# Mutating a nanobody against holo-[acyl-carrier-protein] synthase

The target is holo-[acyl-carrier-protein] synthase from Limosilactobacillus reuteri: MIKGIGIDITEIERVKKAATAHSQFIQHVLTPTELEQYSQFSGQRSVEYLAGRWSLKESFAKAYGTGIGANLGFHDIEIIDNQYGAPIVTKSPYNGNAHASVSHTATLVMTEVILESENK

The starting nanobody, numbered sequentially rather than by an antibody scheme, is: QLQLVESGGGLVQAGGSLRLSCTASGFPVLMGWFRQGPGKEREFVASIFVNNGITYYADSVKGRFTISRDNAKNTLYLQMNSLKSEDTAVYYCAAMAPGNRDPDNIYNYWGKGTRVTVSS

The two are predicted to dock like this:
């Protein structure tokens, strides 16, 4: 049973500007494990990864129904690319299955998170 | 709506200590301290995530300043030790409200500031 759906569209340049203007931004958004993956990218690929994770966490928060707030912070959600580059939710407060997808153009990232119950 | 009220500023001798407080009227996701010295741009000092207590510090204050939060009182603190003349500034409490989706304006609520003067 689907318990929540969240979608987000983010301008990649807005995330790039935030990361450039505020040295703490990257560490505020990314978990230590995500930061390890991020550090393996450079240039545009690193910005796309960061924007993707910002947008994925917004999509998760919408699917979860609380938004980012007292019960759901950026570091409560961890999403790691597997060996095929697919985003896998590896940590979250949701007690069930969480599915994530990312797509982007040169300028936009689009993400979706679907939360479903553990029992079907 | 989130409102922030700072207190605890004042005049202190170099090498001394001071504790700033910031009382919030809502439930912020992320809180921090910024400062603006004479003729300088506003700069990041320290931040703390409300839900898990993870902290970040600017290099210039690491080991001297400690950010903390009393969740019961909804109050943010900045303990400033080993103060230097360079620490003279107006200190601002800042926060990310729940539901903030602006990556380029993560700290979207600001206090009016409290003045700290460090005399040599």
């Amino acid at each position: 049973m689907i318990k929540g759906i969240g979608i987000d569209i983010t301008e990649i340049e807005r995330v790039k500007k935030a990361a450039t203007a505020h040295s703490q931004f990257i560490q505020h958004v990314l978990t230590p494990t995500e930061l390890e993956q991020y550090s393996q990218f450079s240039g545009q690929r690193s910005v796309e990864y960061l924007a993707g994770r910002w947008s994925l966490k917004e999509s998760f928060a919408k699917a979860y129904g609380t938004g980012i707030g007292a019960n759901l912070g950026f570091h409560d959600i961890e999403i790691i690319d597997n060996q095929y580059g697919a985003p896998i939710v590896t940590k979250s407060p949701y007690n069930g299955n969480a599915h994530a997808s990312v797509s982007h153009t040169a300028t936009l990232v689009m993400t979706e998170v679907i939360l479903e119950s553990e029992n079907k | 709506q989130l409102q922030l009220v700072e207190s605890g500023g004042g005049l202190v001798q170099a090498g001394g200590s001071l504790r700033l407080s910031c009382t919030a009227s809502g439930f912020p996701v992320l809180m921090g301290w910024f400062r603006q010295g004479p003729g300088k741009e506003r700069e990041f000092v320290a931040s703390i995530f409300v839900n898990n207590g993870i902290t970040y510090y600017a290099d210039s204050v690491k080991g001297r300043f400690t950010i903390s939060r009393d969740n019961a009182k909804n109050t943010l603190y900045l303990q400033m030790n080993s103060l230097k003349s360079e620490d003279t500034a107006v200190y601002y409490c800042a926060a990310m409200a729940p539901g903030n989706r602006d990556p380029d304006n993560i700290y979207n609520y600001w206090g009016k500031g409290t003045r700290v003067t460090v005399s040599s």

All structures and binding effects here are computed; none has been measured.

## Round 1

We begin with the nanobody's Asp104 to Trp. The starting design has no reliable placement on the target, so we cannot say what its residues touch. Predicted affinity falls relative to the start. The variant is not clearly placed either, and no contacts explain the loss.

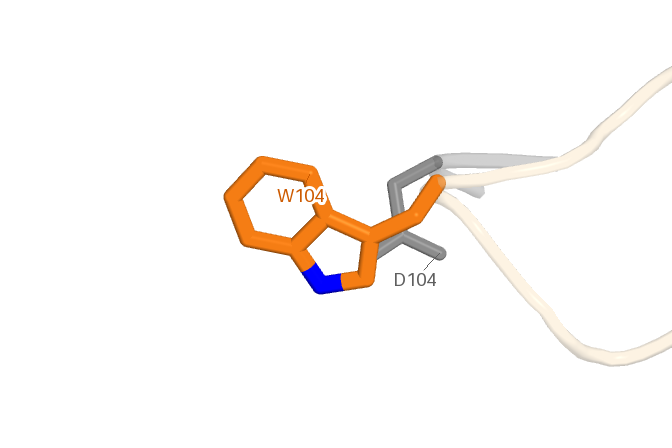
Asp104 to Trp, with the old binder laid onto the new pose, the old side chain gray and the new one orange; target residues, blue elsewhere, are too distant to draw. Here and below, any dashes link polar atoms that lie close in one sampled model; the text goes by what most predictions agree on, which may be fewer bonds.

## Round 2

Back on the starting design, Asn51 to Leu, Tyr56 to Ser and Tyr107 to Gln go in together. The variant shows poorer predicted binding. Its position is unresolved, and we cannot apportion the cost among the mutations.

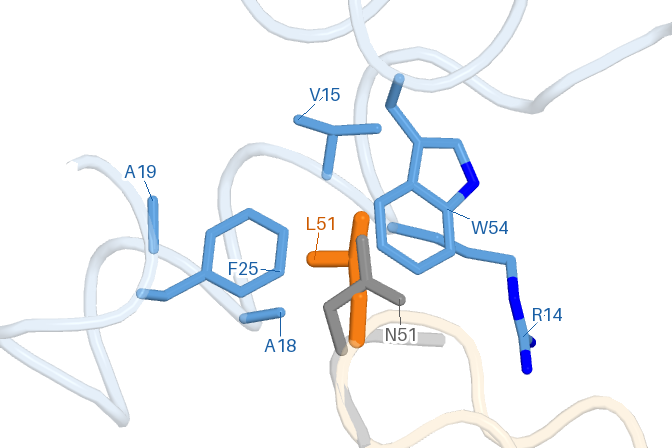
Asn51 to Leu, with the old binder laid onto the new pose, near target Arg14, Val15, Phe25 and Trp54.

## Round 3

Leu30 to Asn puts a polar amide in place of a hydrophobic side chain. Modeling suggests that the binder loses affinity compared with the start. Losing nonpolar surface may matter, but the docking is too uncertain to tell.

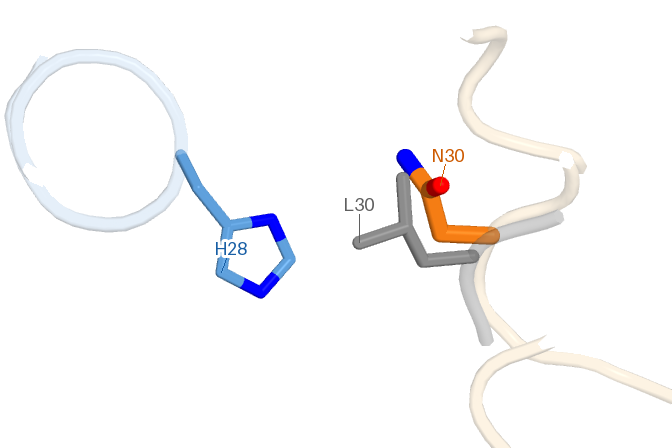
Leu30 to Asn beside target His28.

## Round 4

Asn51 to His, Pro98 to His and Asp102 to Trp each introduce an aromatic ring. Set against the start, the variant's computed binding is inferior. Again there is no dependable interface to interpret.

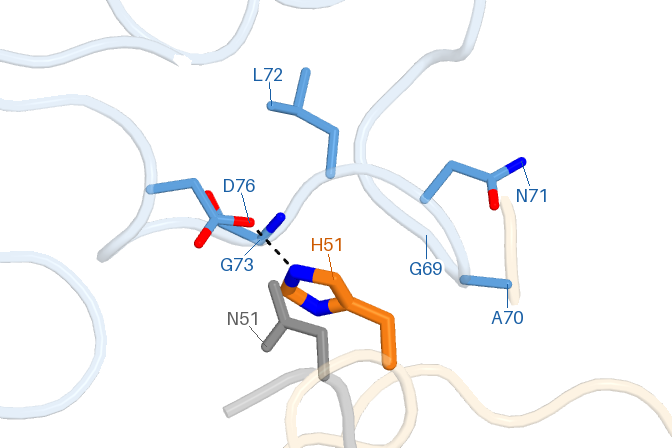
Asn51 to His alongside target Gly69 through Gly73 and Asp76.

## Round 5

Next come Val29 to Ile, Asn51 to Arg and Asp102 to Ser. They are predicted to leave the binder about as able to bind as before, so we keep the start.

This variant does settle into a defined position. Its Ile29 rests against target Ile68 and Gly69, and its Ser102 grazes target Arg14. Its Arg51 hydrogen-bonds to the target's Ala70 backbone, lies against Asn71 and forms a salt bridge with Asp76. Plausible contacts alone do not guarantee a predicted gain.

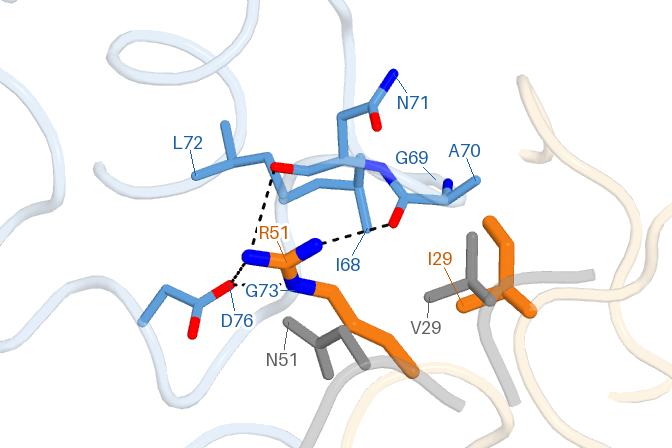
Asn51 to Arg and Val29 to Ile, with target Ile68 through Gly73 and Asp76.

## Round 6

Asn52 to Tyr replaces a small amide with a large ring. Modeled affinity falls relative to the start, and with the placement uncertain, the cause stays open.

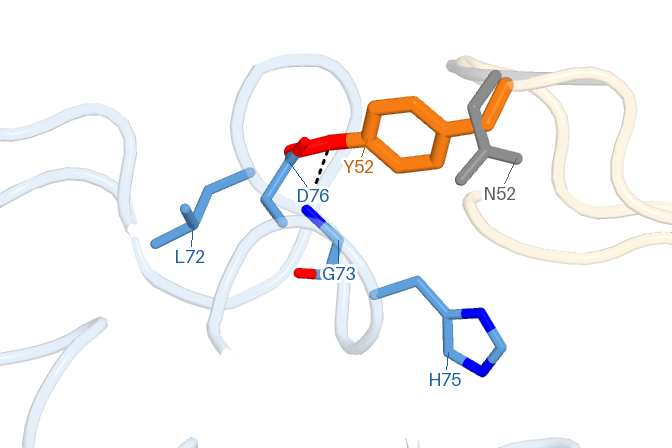
Asn52 to Tyr near target Leu72, Gly73, His75 and Asp76.

## Round 7

Phe49 to Ser trades a bulky ring of the starting design for a small hydroxyl side chain. The variant shows better predicted binding and becomes the best design so far. It docks in a definite way, with Ser49 hydrogen-bonded to target His28. A compact polar group probably suits the space beside this helix better than the ring does.

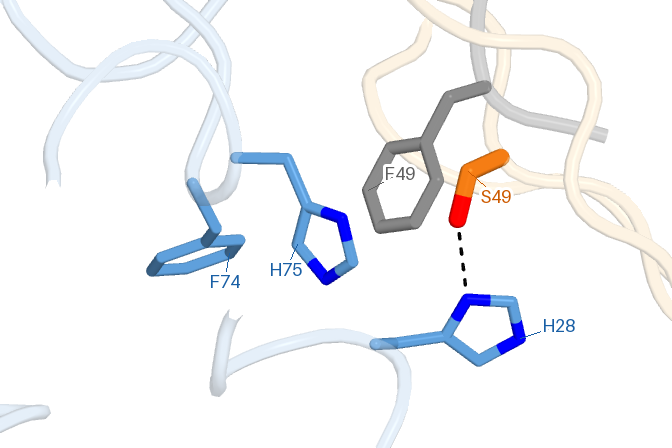
Phe49 to Ser with target His28, Phe74 and His75.

## Round 8

On the Ser49 design, we try Arg101 to Tyr. The arginine forms salt bridges with target Asp8 and Glu58, while also sitting near the like charge of target Lys62. Modeling suggests that the binder loses a great deal of affinity, and it no longer docks reliably. The attraction to those carboxylates, which neutral tyrosine cannot match, likely outweighs the repulsion from the lysine.

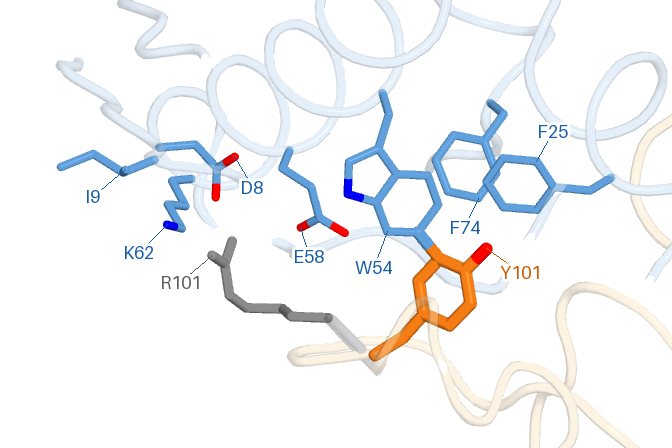
Arg101 to Tyr among target residues including Asp8, Trp54, Glu58 and Lys62.

## Round 9

Ile48 to Tyr changes a residue that only brushes target His28. Against the Ser49 design, predicted binding is inferior. The tyrosine finds no lasting partner on the target. Binder Pro103 gains contact with target Phe25, but binder Tyr107 loses its packing against target His22 and its hydrogen bond to Gln24. The effect looks indirect, perhaps a shift in how the nanobody sits.

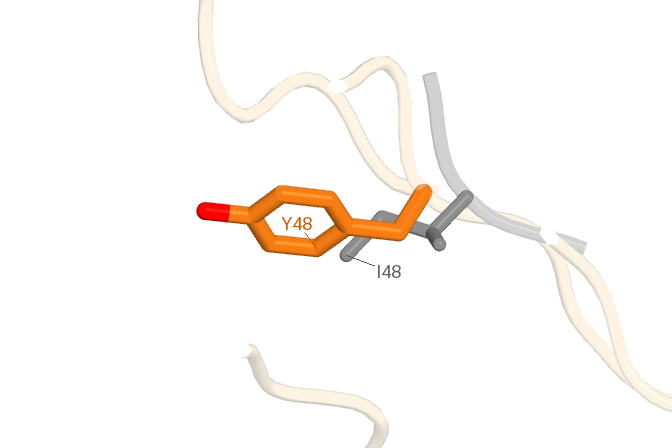
Ile48 to Tyr, with no target residue near enough to draw.

## Round 10

Ser49 to Phe, Asn51 to Arg and Arg101 to Thr are combined. Beforehand, Ser49 bonds to target His28, Asn51 skims target Ala70, Leu72, Gly73 and Asp76, and Arg101 pairs with target Asp8 and Glu58. The combination is expected to leave the binder less able to bind than the Ser49 design.

Phe49 lies against target His28 and His75, and Arg51 engages the target's Asn71 backbone and Asp76. Thr101 touches target Glu58 without pairing its charge, and binder Tyr107 again loses its contacts. Giving up Ser49 and Arg101 plausibly costs more than Arg51 returns, though nothing is isolated here.

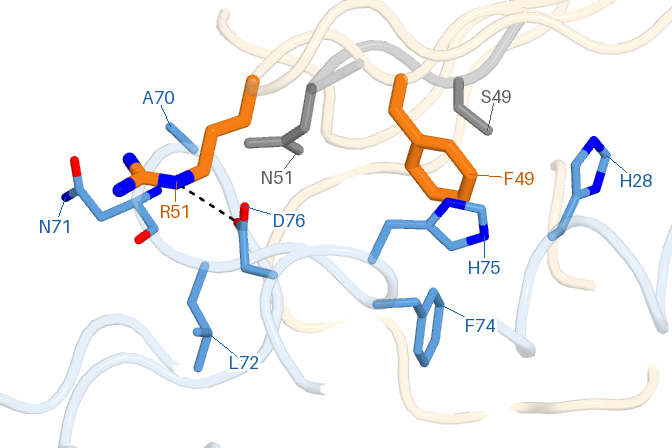
Asn51 to Arg and Ser49 to Phe, with target residues including His28, Asn71, His75 and Asp76.

## Round 11

Ser49 to Gly removes the side chain at the position that bonds to target His28. Predicted affinity falls relative to the best design so far. Glycine scarcely reaches that histidine, and binder Tyr56 loses contact with it, although binder Asn51 gains a hydrogen bond to the target's Gly69 backbone. Smallness alone seems insufficient; serine's hydroxyl probably contributes.

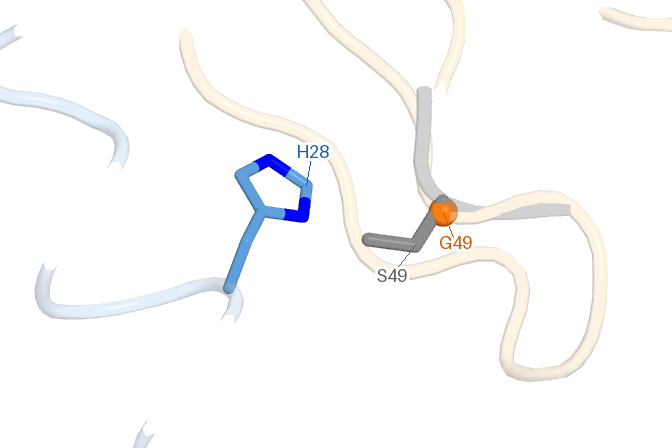
Ser49 to Gly beside target His28.

## Round 12

Pro103 to Asp alters a residue nestled against target Arg14, Val15 and Trp54. The variant shows much poorer predicted binding than the Ser49 design, and its placement becomes uncertain. Despite the nearby arginine, this patch is largely nonpolar, and burying a carboxylate there is probably costly.

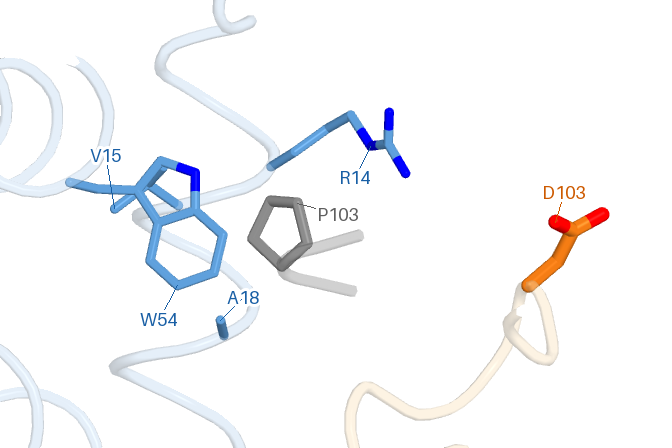
Pro103 to Asp, with the variant laid onto the earlier pose, near target Arg14, Val15, Ala18 and Trp54.

## Round 13

Asp102 to Ser, now tried alone, replaces a residue that forms a salt bridge with target Arg14. Modeling suggests that the binder gains affinity, so Ser102 is carried forward with Ser49. The serine hydrogen-bonds to the same arginine, and neighboring binder Pro103 now also meets target Phe25. A neutral partner may be cheaper to desolvate, or may let the loop sit closer to the hydrophobic patch.

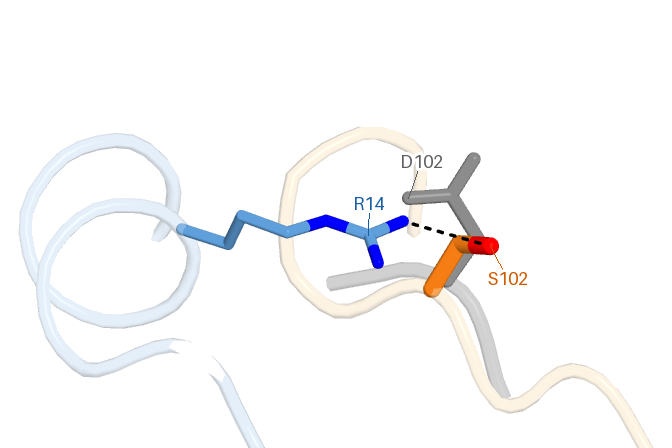
Asp102 to Ser beside target Arg14.

## Round 14

Pro103 to Leu changes the residue now touching target Arg14, Val15, Phe25 and Trp54. Set against the best design so far, the variant's computed binding is far inferior.

Leucine keeps those partners and adds target Ala18, so local contacts do not explain the drop. Elsewhere, binder Phe34 leaves target His22, while binder Tyr56 gains target Ser23 but loses His28 and its hydrogen bond to the Gln27 backbone. The larger side chain may reposition the nanobody.

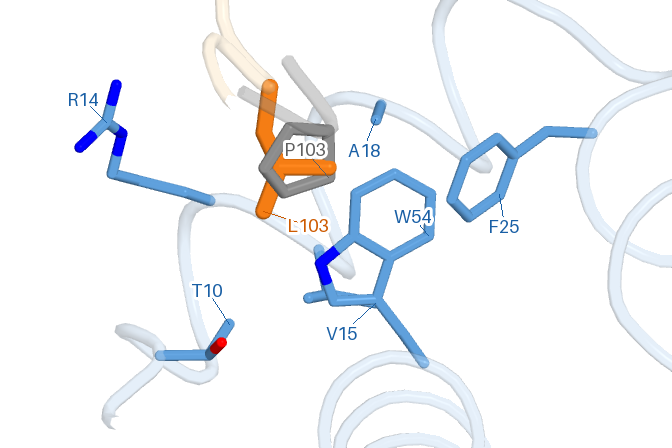
Pro103 to Leu with target Thr10, Arg14, Val15, Ala18, Phe25 and Trp54.

## Round 15

The Ser49, Ser102 design receives Asn51 to Lys, Pro103 to Leu and Tyr107 to Phe. Beforehand, Asn51 hydrogen-bonds to target Asp76, Pro103 occupies the hydrophobic patch, and Tyr107 leans on target His22 and bonds to Gln24. The combination is predicted to leave the binder better able to bind, and all three mutations are kept.

Lys51 forms a salt bridge with target Asp76 and lies along Asn71 and Gly73. Binder Asn52 gains packing against target His75, plus hydrogen bonds to its backbone and to Asp76. Phe107 only grazes the tyrosine's former partners. Leu103 sits as in the previous round, with the same losses at binder Phe34 and Tyr56. The new polar network may compensate, but neither Lys51 nor Phe107 is tested alone.

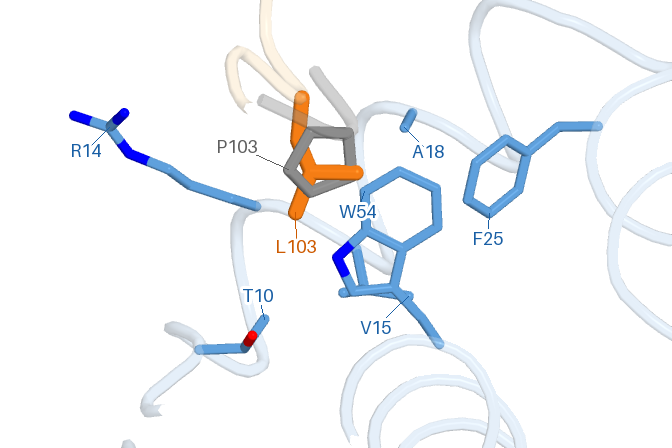
Pro103 to Leu in the combined variant, with target Thr10, Arg14, Val15, Ala18, Phe25 and Trp54.

## Round 16

Asn52 to Leu replaces the amide bonded to target His75 and Asp76 with a hydrocarbon of similar size. Predicted affinity falls sharply relative to the best design so far, and the binder loses its defined position. Leucine's side chain cannot make those hydrogen bonds, which suggests that they help anchor this arrangement.

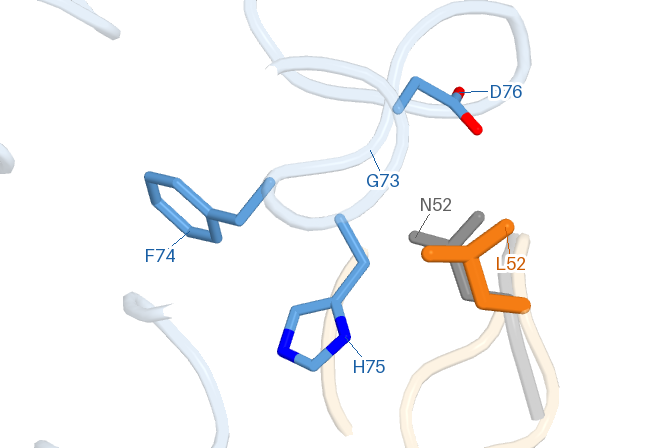
Asn52 to Leu, with the variant laid onto the earlier pose, near target Gly73 through Asp76.

## The final design and what the target favors

The best design overall comes from round 15: QLQLVESGGGLVQAGGSLRLSCTASGFPVLMGWFRQGPGKEREFVASISVKNGITYYADSVKGRFTISRDNAKNTLYLQMNSLKSEDTAVYYCAAMAPGNRSLDNIFNYWGKGTRVTVSS

It carries Phe49 to Ser, Asn51 to Lys, Asp102 to Ser, Pro103 to Leu and Tyr107 to Phe. Its predicted binding is far better than the start's, although the modeled interface is only moderately certain.

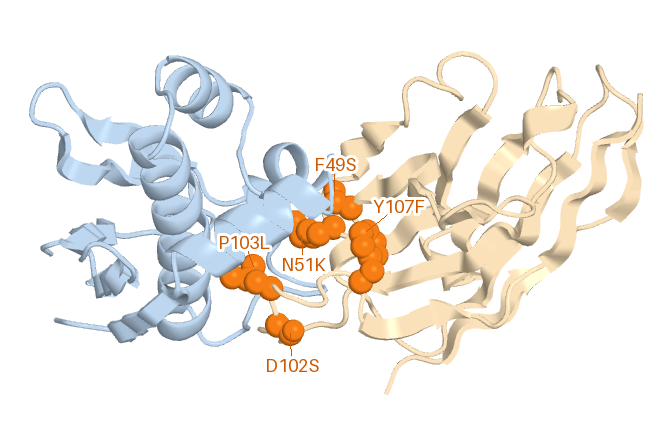
The final complex, with the target pale blue, the binder pale orange and side chains that differ from the start as orange spheres.

The predictions favor a nonpolar residue at binder position 103, against target Val15, Phe25 and Trp54. Proline serves, while leucine succeeds only alongside Lys51 and Phe107. More packing comes from binder Val29 and Met96 around target Phe74, binder Leu30 and Ile54 at target His28, binder Tyr56 along target Ser23, Gln24 and Gln27, and binder Ile106 at target His22 and Phe25.

Among polar contacts, they favor a cation at binder 51 and an amide at 52 facing target Asp76, with binder Asp104 pairing with target Arg14. Serine is preferred at binder 49 and 102, and arginine at 101, on the evidence of earlier rounds, though these are not among the final model's main contacts.

The models argue against aspartate at 103, leucine or tyrosine at 52, tyrosine at 48 or 101, and phenylalanine or glycine at 49.